Mutating a nanobody against a Clostridium helix-turn-helix protein

The target is a DNA-binding helix-turn-helix protein from Clostridium, or possibly one domain of it.

Target sequence: MSFKELRKRKKLTLEQASDYLGIGFQSLCRYENQGRIPKKAILKKMVYLYDCNAKELGEAILDNLKE

Starting nanobody, numbered sequentially along the chain: QVQLVESGGGLVQAGGSLRLSCAASGRTTRPFALGWFRQAQGKEREFVATIQVLNGRTYYTNSVKGRFTISRDDATNTVYLQMNSLKPEDTAIYYCAASTIVSRDGLVSEKDYDYWGQGTQVTVSS

Backbone model:
Amino acid sequence: MSFKELRKRKKLTLEQASDYLGIGFQSLCRYENQGRIPKKAILKKMVYLYDCNAKELGEAILDNLKE
Amino acid sequence: QVQLVESGGGLVQAGGSLRLSCAASGRTTRPFALGWFRQAQGKEREFVATIQVLNGRTYYTNSVKGRFTISRDDATNTVYLQMNSLKPEDTAIYYCAASTIVSRDGLVSEKDYDYWGQGTQVTVSS
């Protein structure tokens, strides 16, 4: 699963998710579409918001590492 | 199972202060917001204040802005309502509430909250 898929599973728009995470809309867009890897503090919030497990989080990070 | 327990209510003279606490118990609690509502005798329960867990944003009903402050302690999963400059019209049963559902409404509506405490009485004498 990607970060975008994790967000959509919770039925959150980009605007809603970025607001809940306390980050800019542009930053979330970079995590979902431009391969940027979130720092520890943001990853912890994403786990909380998206209700994901270690496997799902790891898959999302690895998806961002693809060319 | 989530249990919400309010404390800190009581009798206070107008102009005084009280601090309400709400402890959430249960390992399954993952709220997106924690809030306070109040119900005066003979009236409908009304929104007072809320705090969003991940971003720390707060919202207040107009009648308490500048007088009440909501805060949260991440370590103890406890939410507080500091009530200053209390007025007789603040007299009510105060309820702690938690929302574990995602809402578009800013989490200021009673229907956005799915867990409720039993309430604590606040009485402000003139």

All structures and outcomes here come from computation, and none was measured in an experiment.

Q: Each round is compared with the reference, the best design so far. In the nanobody's CDR2, Arg57 forms a salt bridge with the target's Asp19, while Leu107 in CDR3 just grazes the target's Tyr20. What do Arg57→Glu and Leu107→Phe do together?

A: The pair underperforms badly in silico, and no reliable complex emerges. Glutamate would face Asp19 with a like charge, a plausible cause, though the phenylalanine may contribute.

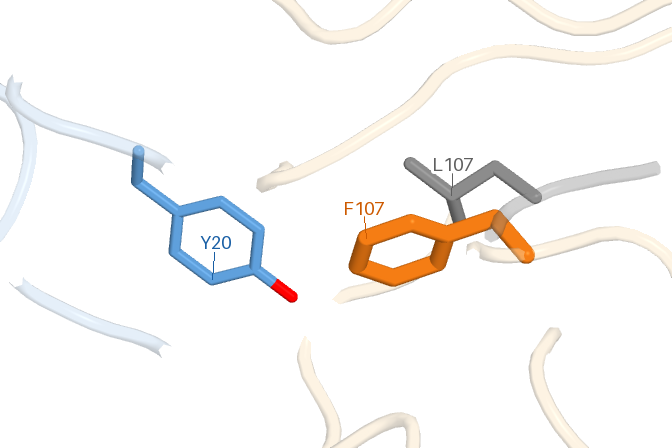
Leu107→Phe beside the target's Tyr20, with the old side chain gray, the new one orange and target residues blue. These views use one predicted model apiece and draw its polar contacts as dashes; some don't hold up in repeat predictions, and the text doesn't count them.

Q: Arg30 in CDR1 pairs with the target's Asp51, lies against Tyr48 and hydrogen-bonds to its backbone, near the like-charged Lys10. Val53 in CDR2 also touches Tyr48, and Ser103 in CDR3 has a backbone hydrogen bond to the target's Tyr20. What follows from Arg30→Asn, Val53→Leu, Ser103→Phe and Arg57→His?

A: The calculation strongly disfavors the set and cannot place it with confidence. Giving up the positive charges facing both target aspartates probably hurts, but no single mutation can be blamed.

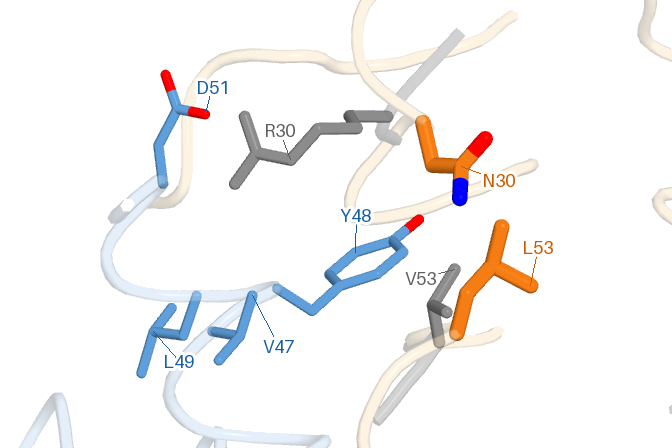
Arg30→Asn and Val53→Leu, laid onto the earlier pose, near the target's Val47, Tyr48, Leu49 and Asp51.

Q: Gln52 in CDR2 brushes the target's Asp19 and Tyr20. In CDR3, Val102 rests on the target's Leu12 and Tyr20, and Asp105 has no lasting contact. How does the nanobody fare with Gln52→Met, Val102→Pro, Asp105→Tyr and, opposite Asp19, Arg57→Lys?

A: It comes out ahead in the prediction and becomes the reference. Met52 packs against Tyr20, Lys57 keeps the salt bridge, and Pro102 meets the target's Lys11 and Leu12, while Tyr105 finds no steady partner. Ser103 adds hydrogen bonds to the target's Gln16 and Tyr20, and Arg30 loses its bond to Tyr48 and moves from Lys10. Better cover of Tyr20 and a stiffer CDR3 may both help, but the credit cannot be divided.

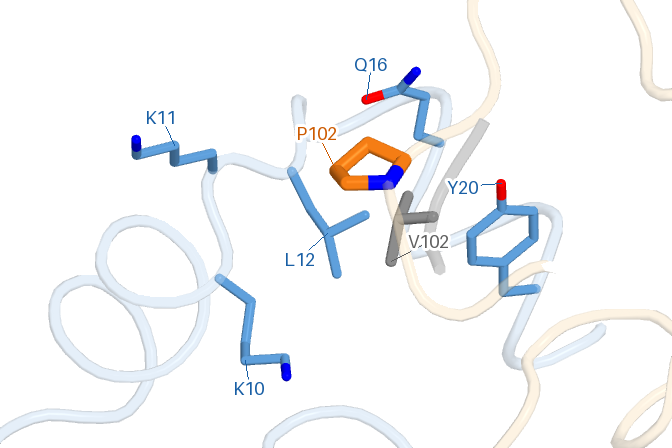
Val102→Pro with the target's Lys10, Lys11, Leu12, Gln16 and Tyr20.

Q: Leu54 in CDR2 nestles among the target's helical residues Tyr20, Lys45, Tyr48 and Leu49, and its neighbor Val53 touches Tyr48. What is the effect of Val53→Leu with Leu54→Trp?

A: By the model, this variant is far less likely to bind, and its position on the target is uncertain. Tryptophan may not fit a hollow shaped for leucine, although the mutation at 53 could also matter.

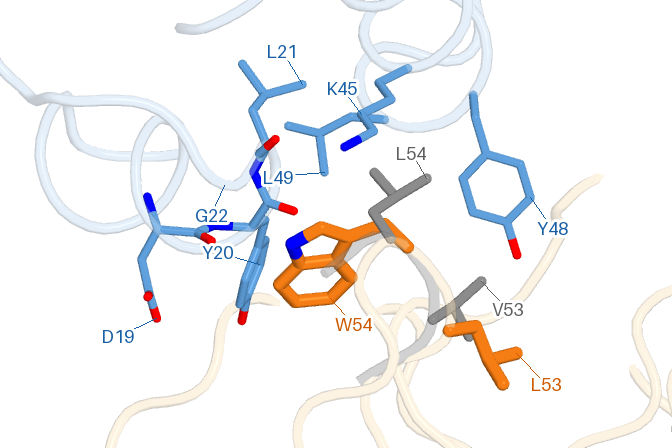
Leu54→Trp and Val53→Leu, laid onto the earlier pose, amid target residues including Tyr20, Lys45, Tyr48 and Leu49.

Q: Arg30 now bonds to the backbone of the target's Val47 while still touching Tyr48 and Asp51. Leu54 sits in its hollow, Pro102 on the target's Lys11 and Leu12, and Ser103 bonds to Gln16 and Tyr20. What about Arg30→Lys, Leu54→Phe, Pro102→Leu and Ser103→Thr?

A: The combination is predicted to be severely deleterious, with no dependable binding mode. Charge and polarity are roughly conserved, which suggests that shape matters at one or more of these positions.

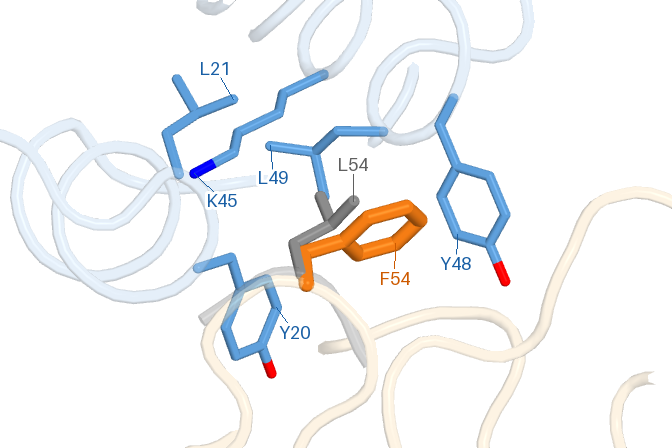
Leu54→Phe, laid onto the earlier pose, with the target's Tyr20, Leu21, Lys45, Tyr48 and Leu49.

Q: Pro31 in CDR1 makes a backbone hydrogen bond to the target's Tyr48. In CDR2, Leu54 fills the hollow, Asn55 bonds to the backbone of the target's Asp19, and Lys57 pairs with its charge. Where do Pro31→Gly, Leu54→Trp, Asn55→Asp and Lys57→Glu lead?

A: The variant falls far behind in the prediction and yields no trustworthy complex. Acids beside Asp19 would be expected to repel it, and a bulkier residue 54 and looser CDR1 may add to the cost.

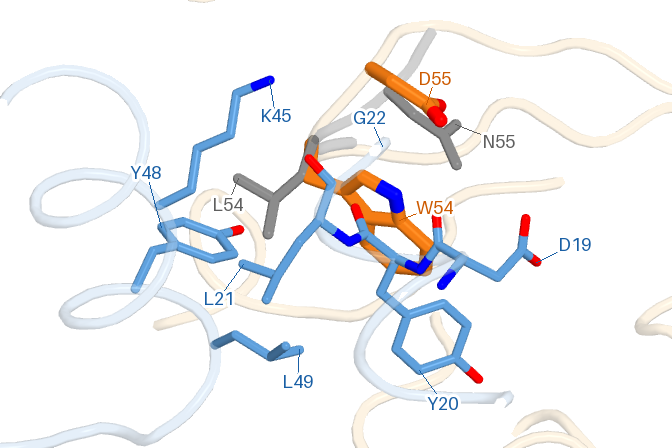
Leu54→Trp and Asn55→Asp, laid onto the earlier pose, near target residues including Asp19, Tyr20 and Tyr48.

Q: Ala33 in CDR1 makes no consistent contact with the target. What happens with Ala33→Tyr?

A: The calculation disfavors it. Tyr33 packs against the target's Tyr20 and hydrogen-bonds to it, but Ser103 loses a hydrogen bond to that residue and Pro102 leaves the target's Lys11. In this setting, the new ring may compete with CDR3 for Tyr20.

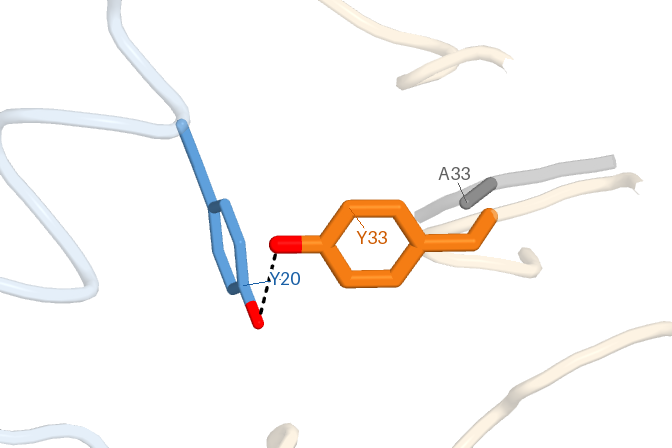
Ala33→Tyr next to the target's Tyr20.

Q: The nanobody's Asn55 hydrogen-bonds to the backbone of the target's Asp19. How does Asn55→Ser compare?

A: It underperforms in silico. Ser55 only skims the target from Asp19 to Gly22, probably being too short to make the bond. Farther away, Arg30 loses its packing and salt bridge with the target's Asp51.

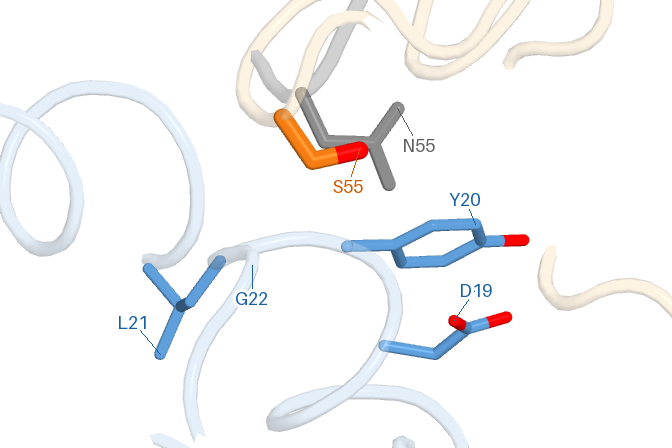
Asn55→Ser with the target's Asp19, Tyr20, Leu21 and Gly22.

Q: The nanobody's Met52 lies against the target's Tyr20. What does Met52→Phe do?

A: It is predicted to be about neutral, so methionine stays. Phe52 also packs on Tyr20, suggesting that either hydrophobic side chain serves. Elsewhere there is a trade: Pro102 shifts from the target's Lys11 to Tyr20 and Arg30 regains its bond to Tyr48, while Ser103 gives up bonds to Gln16 and Tyr20.

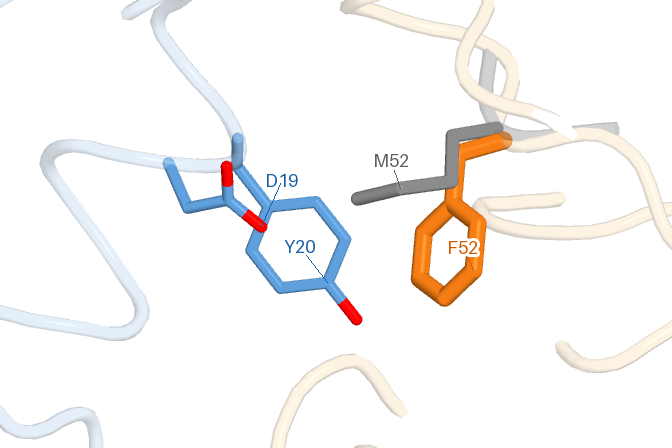
Met52→Phe beside the target's Asp19 and Tyr20.

Q: Ser99 in CDR3 has no steady partner on the target. What comes of Ser99→Asn?

A: The mutation is favored by the calculation and joins the reference. Asn99 makes no steady contact either, so it may act indirectly through loop shape. Phe32 in CDR1 gains packing on the target's Tyr48, and Arg30 bonds to that residue's backbone again, near Lys10. Val53 lets go of Tyr48, and Pro102 of Lys11 and Leu12.

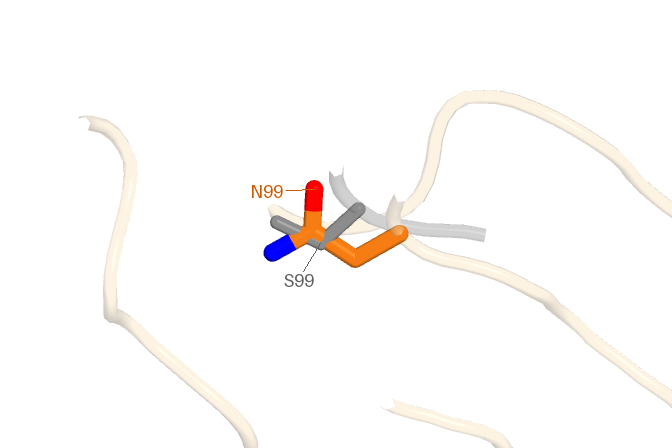
Ser99→Asn, with no target residue close enough to be drawn.

Q: The nanobody's Pro102 now packs on the target's Tyr20 and makes a backbone hydrogen bond to it. How does the reversion Pro102→Val fare?

A: It comes out behind in the prediction. Val102 keeps both interactions and also reaches the target's Lys10 and Leu12, while Ser103 loses touch with Lys11. Extra contacts do not ensure a gain, and proline's value may lie in restraining the loop.

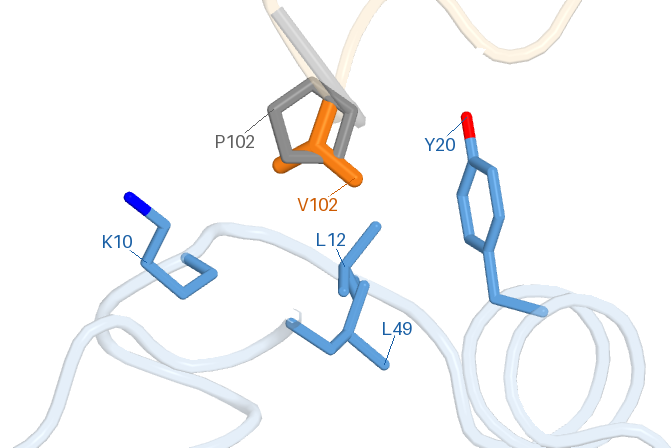
Pro102→Val with the target's Lys10, Leu12, Tyr20 and Leu49.

Q: Arg30 engages the target's Tyr48 and Asp51, Pro102 its Tyr20, and Ser103 its Lys11. In this reference, Tyr105 lies across the target's Gln16, Asp19 and Tyr20 and hydrogen-bonds to Asp19. What results from Arg30→Gln, Pro102→Glu, Ser103→Gly and Tyr105→Leu?

A: The model makes binding much less likely and settles on no convincing arrangement. Losing a salt bridge, loosening CDR3 and removing the tyrosine's ring and hydroxyl could each contribute.

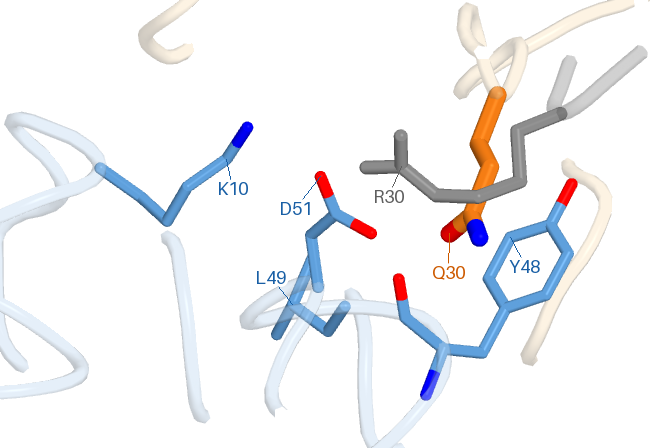
Arg30→Gln near the target's Lys10, Tyr48, Leu49 and Asp51.

Q: The nanobody's Ser103 rests against the target's Lys11. What is the effect of Ser103→Ala alone?

A: It is predicted to be strongly deleterious. Ala103 makes backbone hydrogen bonds to the target's Gln16 and Tyr20, and Met52, Val53 and Pro102 pick up packing. However, Lys57 loses its salt bridge with Asp19, and both Arg30's bond and Phe32's packing to the target's Tyr48 disappear. The serine may help set how the whole nanobody sits, though the contacts do not show how.

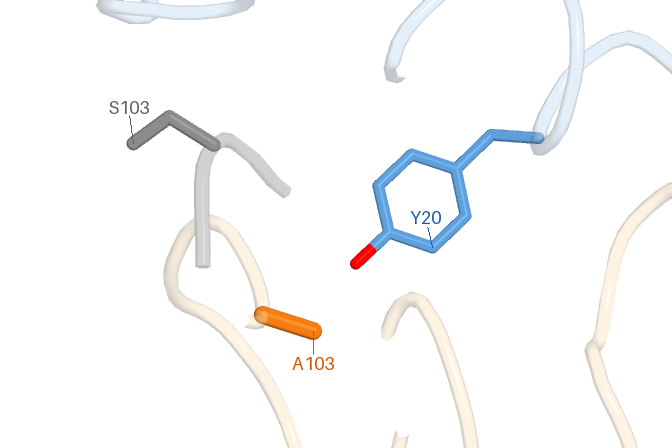
Ser103→Ala near the target's Tyr20, with the old binder laid onto the new pose.

Q: The nanobody's Leu54 contacts the target's Tyr20, Lys45, Tyr48 and Leu49, and its backbone hydrogen-bonds to Lys45. What does Leu54→Pro do?

A: It underperforms by a wide margin in silico, leaving no credible pose. Proline has less reach and constrains the backbone, so it probably neither fills the hollow nor preserves the shape of CDR2.

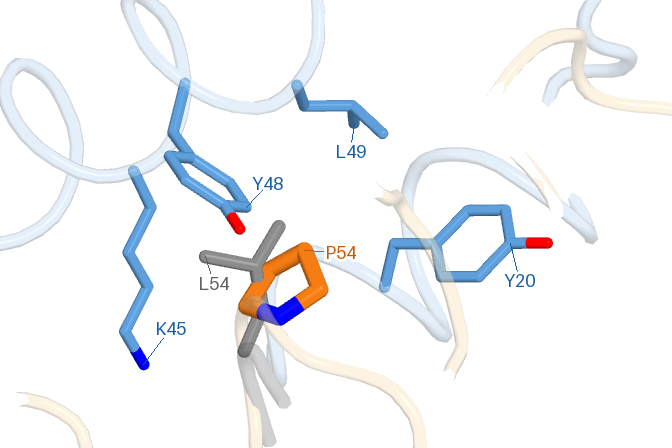
Leu54→Pro among the target's Tyr20, Lys45, Tyr48 and Leu49.

Q: Arg30 pairs with the target's Asp51 and bonds to Tyr48, close to Lys10, while Pro102 packs on and bonds to the target's Tyr20. How do Arg30→Leu and Pro102→Ile perform?

A: The calculation heavily disfavors them. Leu30 retains only packing on Tyr48, and Ile102 touches the target's Leu12, Tyr20 and Leu49 without the backbone bond. Ser103 also stops packing on the target's Lys11, and Tyr105 on Asp19. Hydrophobic contact apparently cannot replace the lost polar interactions, though the mutations' shares are unknown.

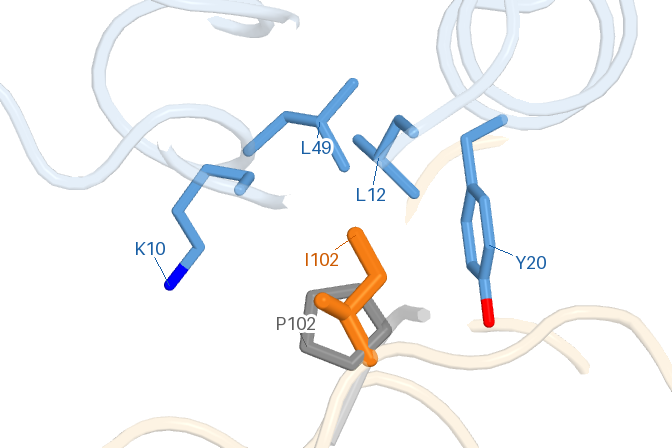
Pro102→Ile with the target's Lys10, Leu12, Tyr20 and Leu49.

Q: Neither Ala33 in CDR1 nor Gly106 in CDR3 has a stable contact with the target. What happens with Ala33→Tyr and Gly106→Asn?

A: The pair outperforms the reference in silico and is kept. Tyr33 only brushes the target's Tyr20, Asn106 has no steady contact, and Pro102 gains packing on the target's Lys10. The contacts explain little. Tyr33 was disfavored earlier, but Asn99 and Asn106 were both absent then, so its effect may depend on how CDR3 is arranged.

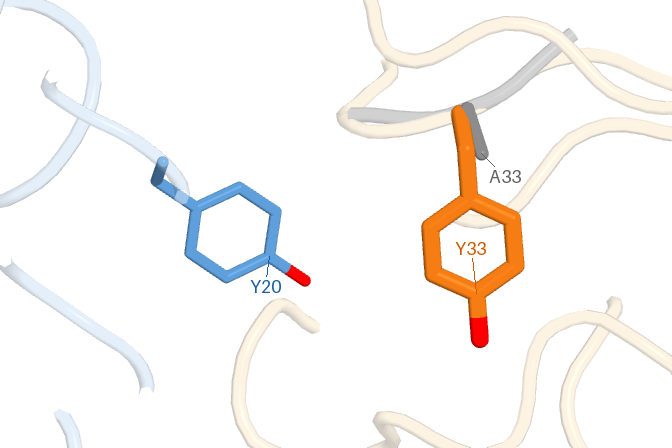
Ala33→Tyr beside the target's Tyr20.

This last variant is the best overall, with a confidently modelled interface and a large predicted advantage over the start. It carries Ala33→Tyr, Gln52→Met, Arg57→Lys, Ser99→Asn, Val102→Pro, Asp105→Tyr and Gly106→Asn.

Final sequence: QVQLVESGGGLVQAGGSLRLSCAASGRTTRPFYLGWFRQAQGKEREFVATIMVLNGKTYYTNSVKGRFTISRDDATNTVYLQMNSLKPEDTAIYYCAANTIPSRYNLVSEKDYDYWGQGTQVTVSS

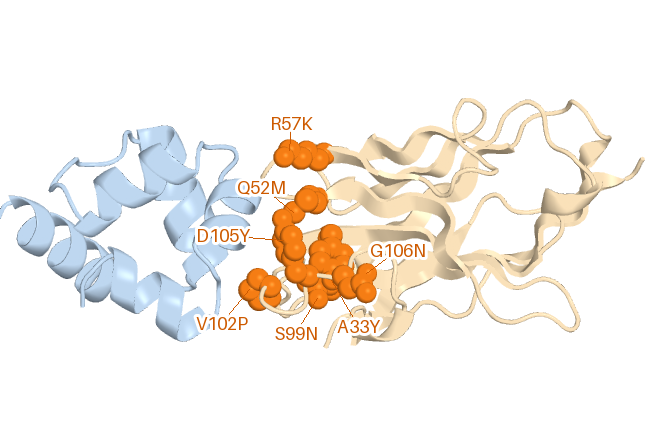
The whole final complex, with the target pale blue, the nanobody pale orange and the side chains that differ from the start as orange spheres.

The predictions favor a binder that covers the target's Tyr20, Tyr48 and Leu49 with well-fitted hydrophobic side chains. Leu54 occupies the hollow these form with Lys45, supported by Phe32, with methionine or phenylalanine at 52 against Tyr20. Around this core they favor positive charges opposite the target's aspartates, Arg30 for Asp51 and lysine or arginine at 57 for Asp19, along with hydrogen bonds from Pro31 to Tyr48 and from Asn55 to Asp19.

In CDR3, the calculations prefer a rigid Pro102 against the target's Tyr20 and a small polar Ser103 by Lys11. Tyr105 across Gln16, Asp19 and Tyr20 belongs to the favored design, though it was never tested alone. Positions without steady contact, such as 99, can matter too.

The predictions argue against proline at 54, serine at 55, valine at 102 and alanine at 103. Acids facing the target's Asp19, aromatic rings at 54 and replacements for Arg30 also look best avoided, although that evidence comes only from combined mutations.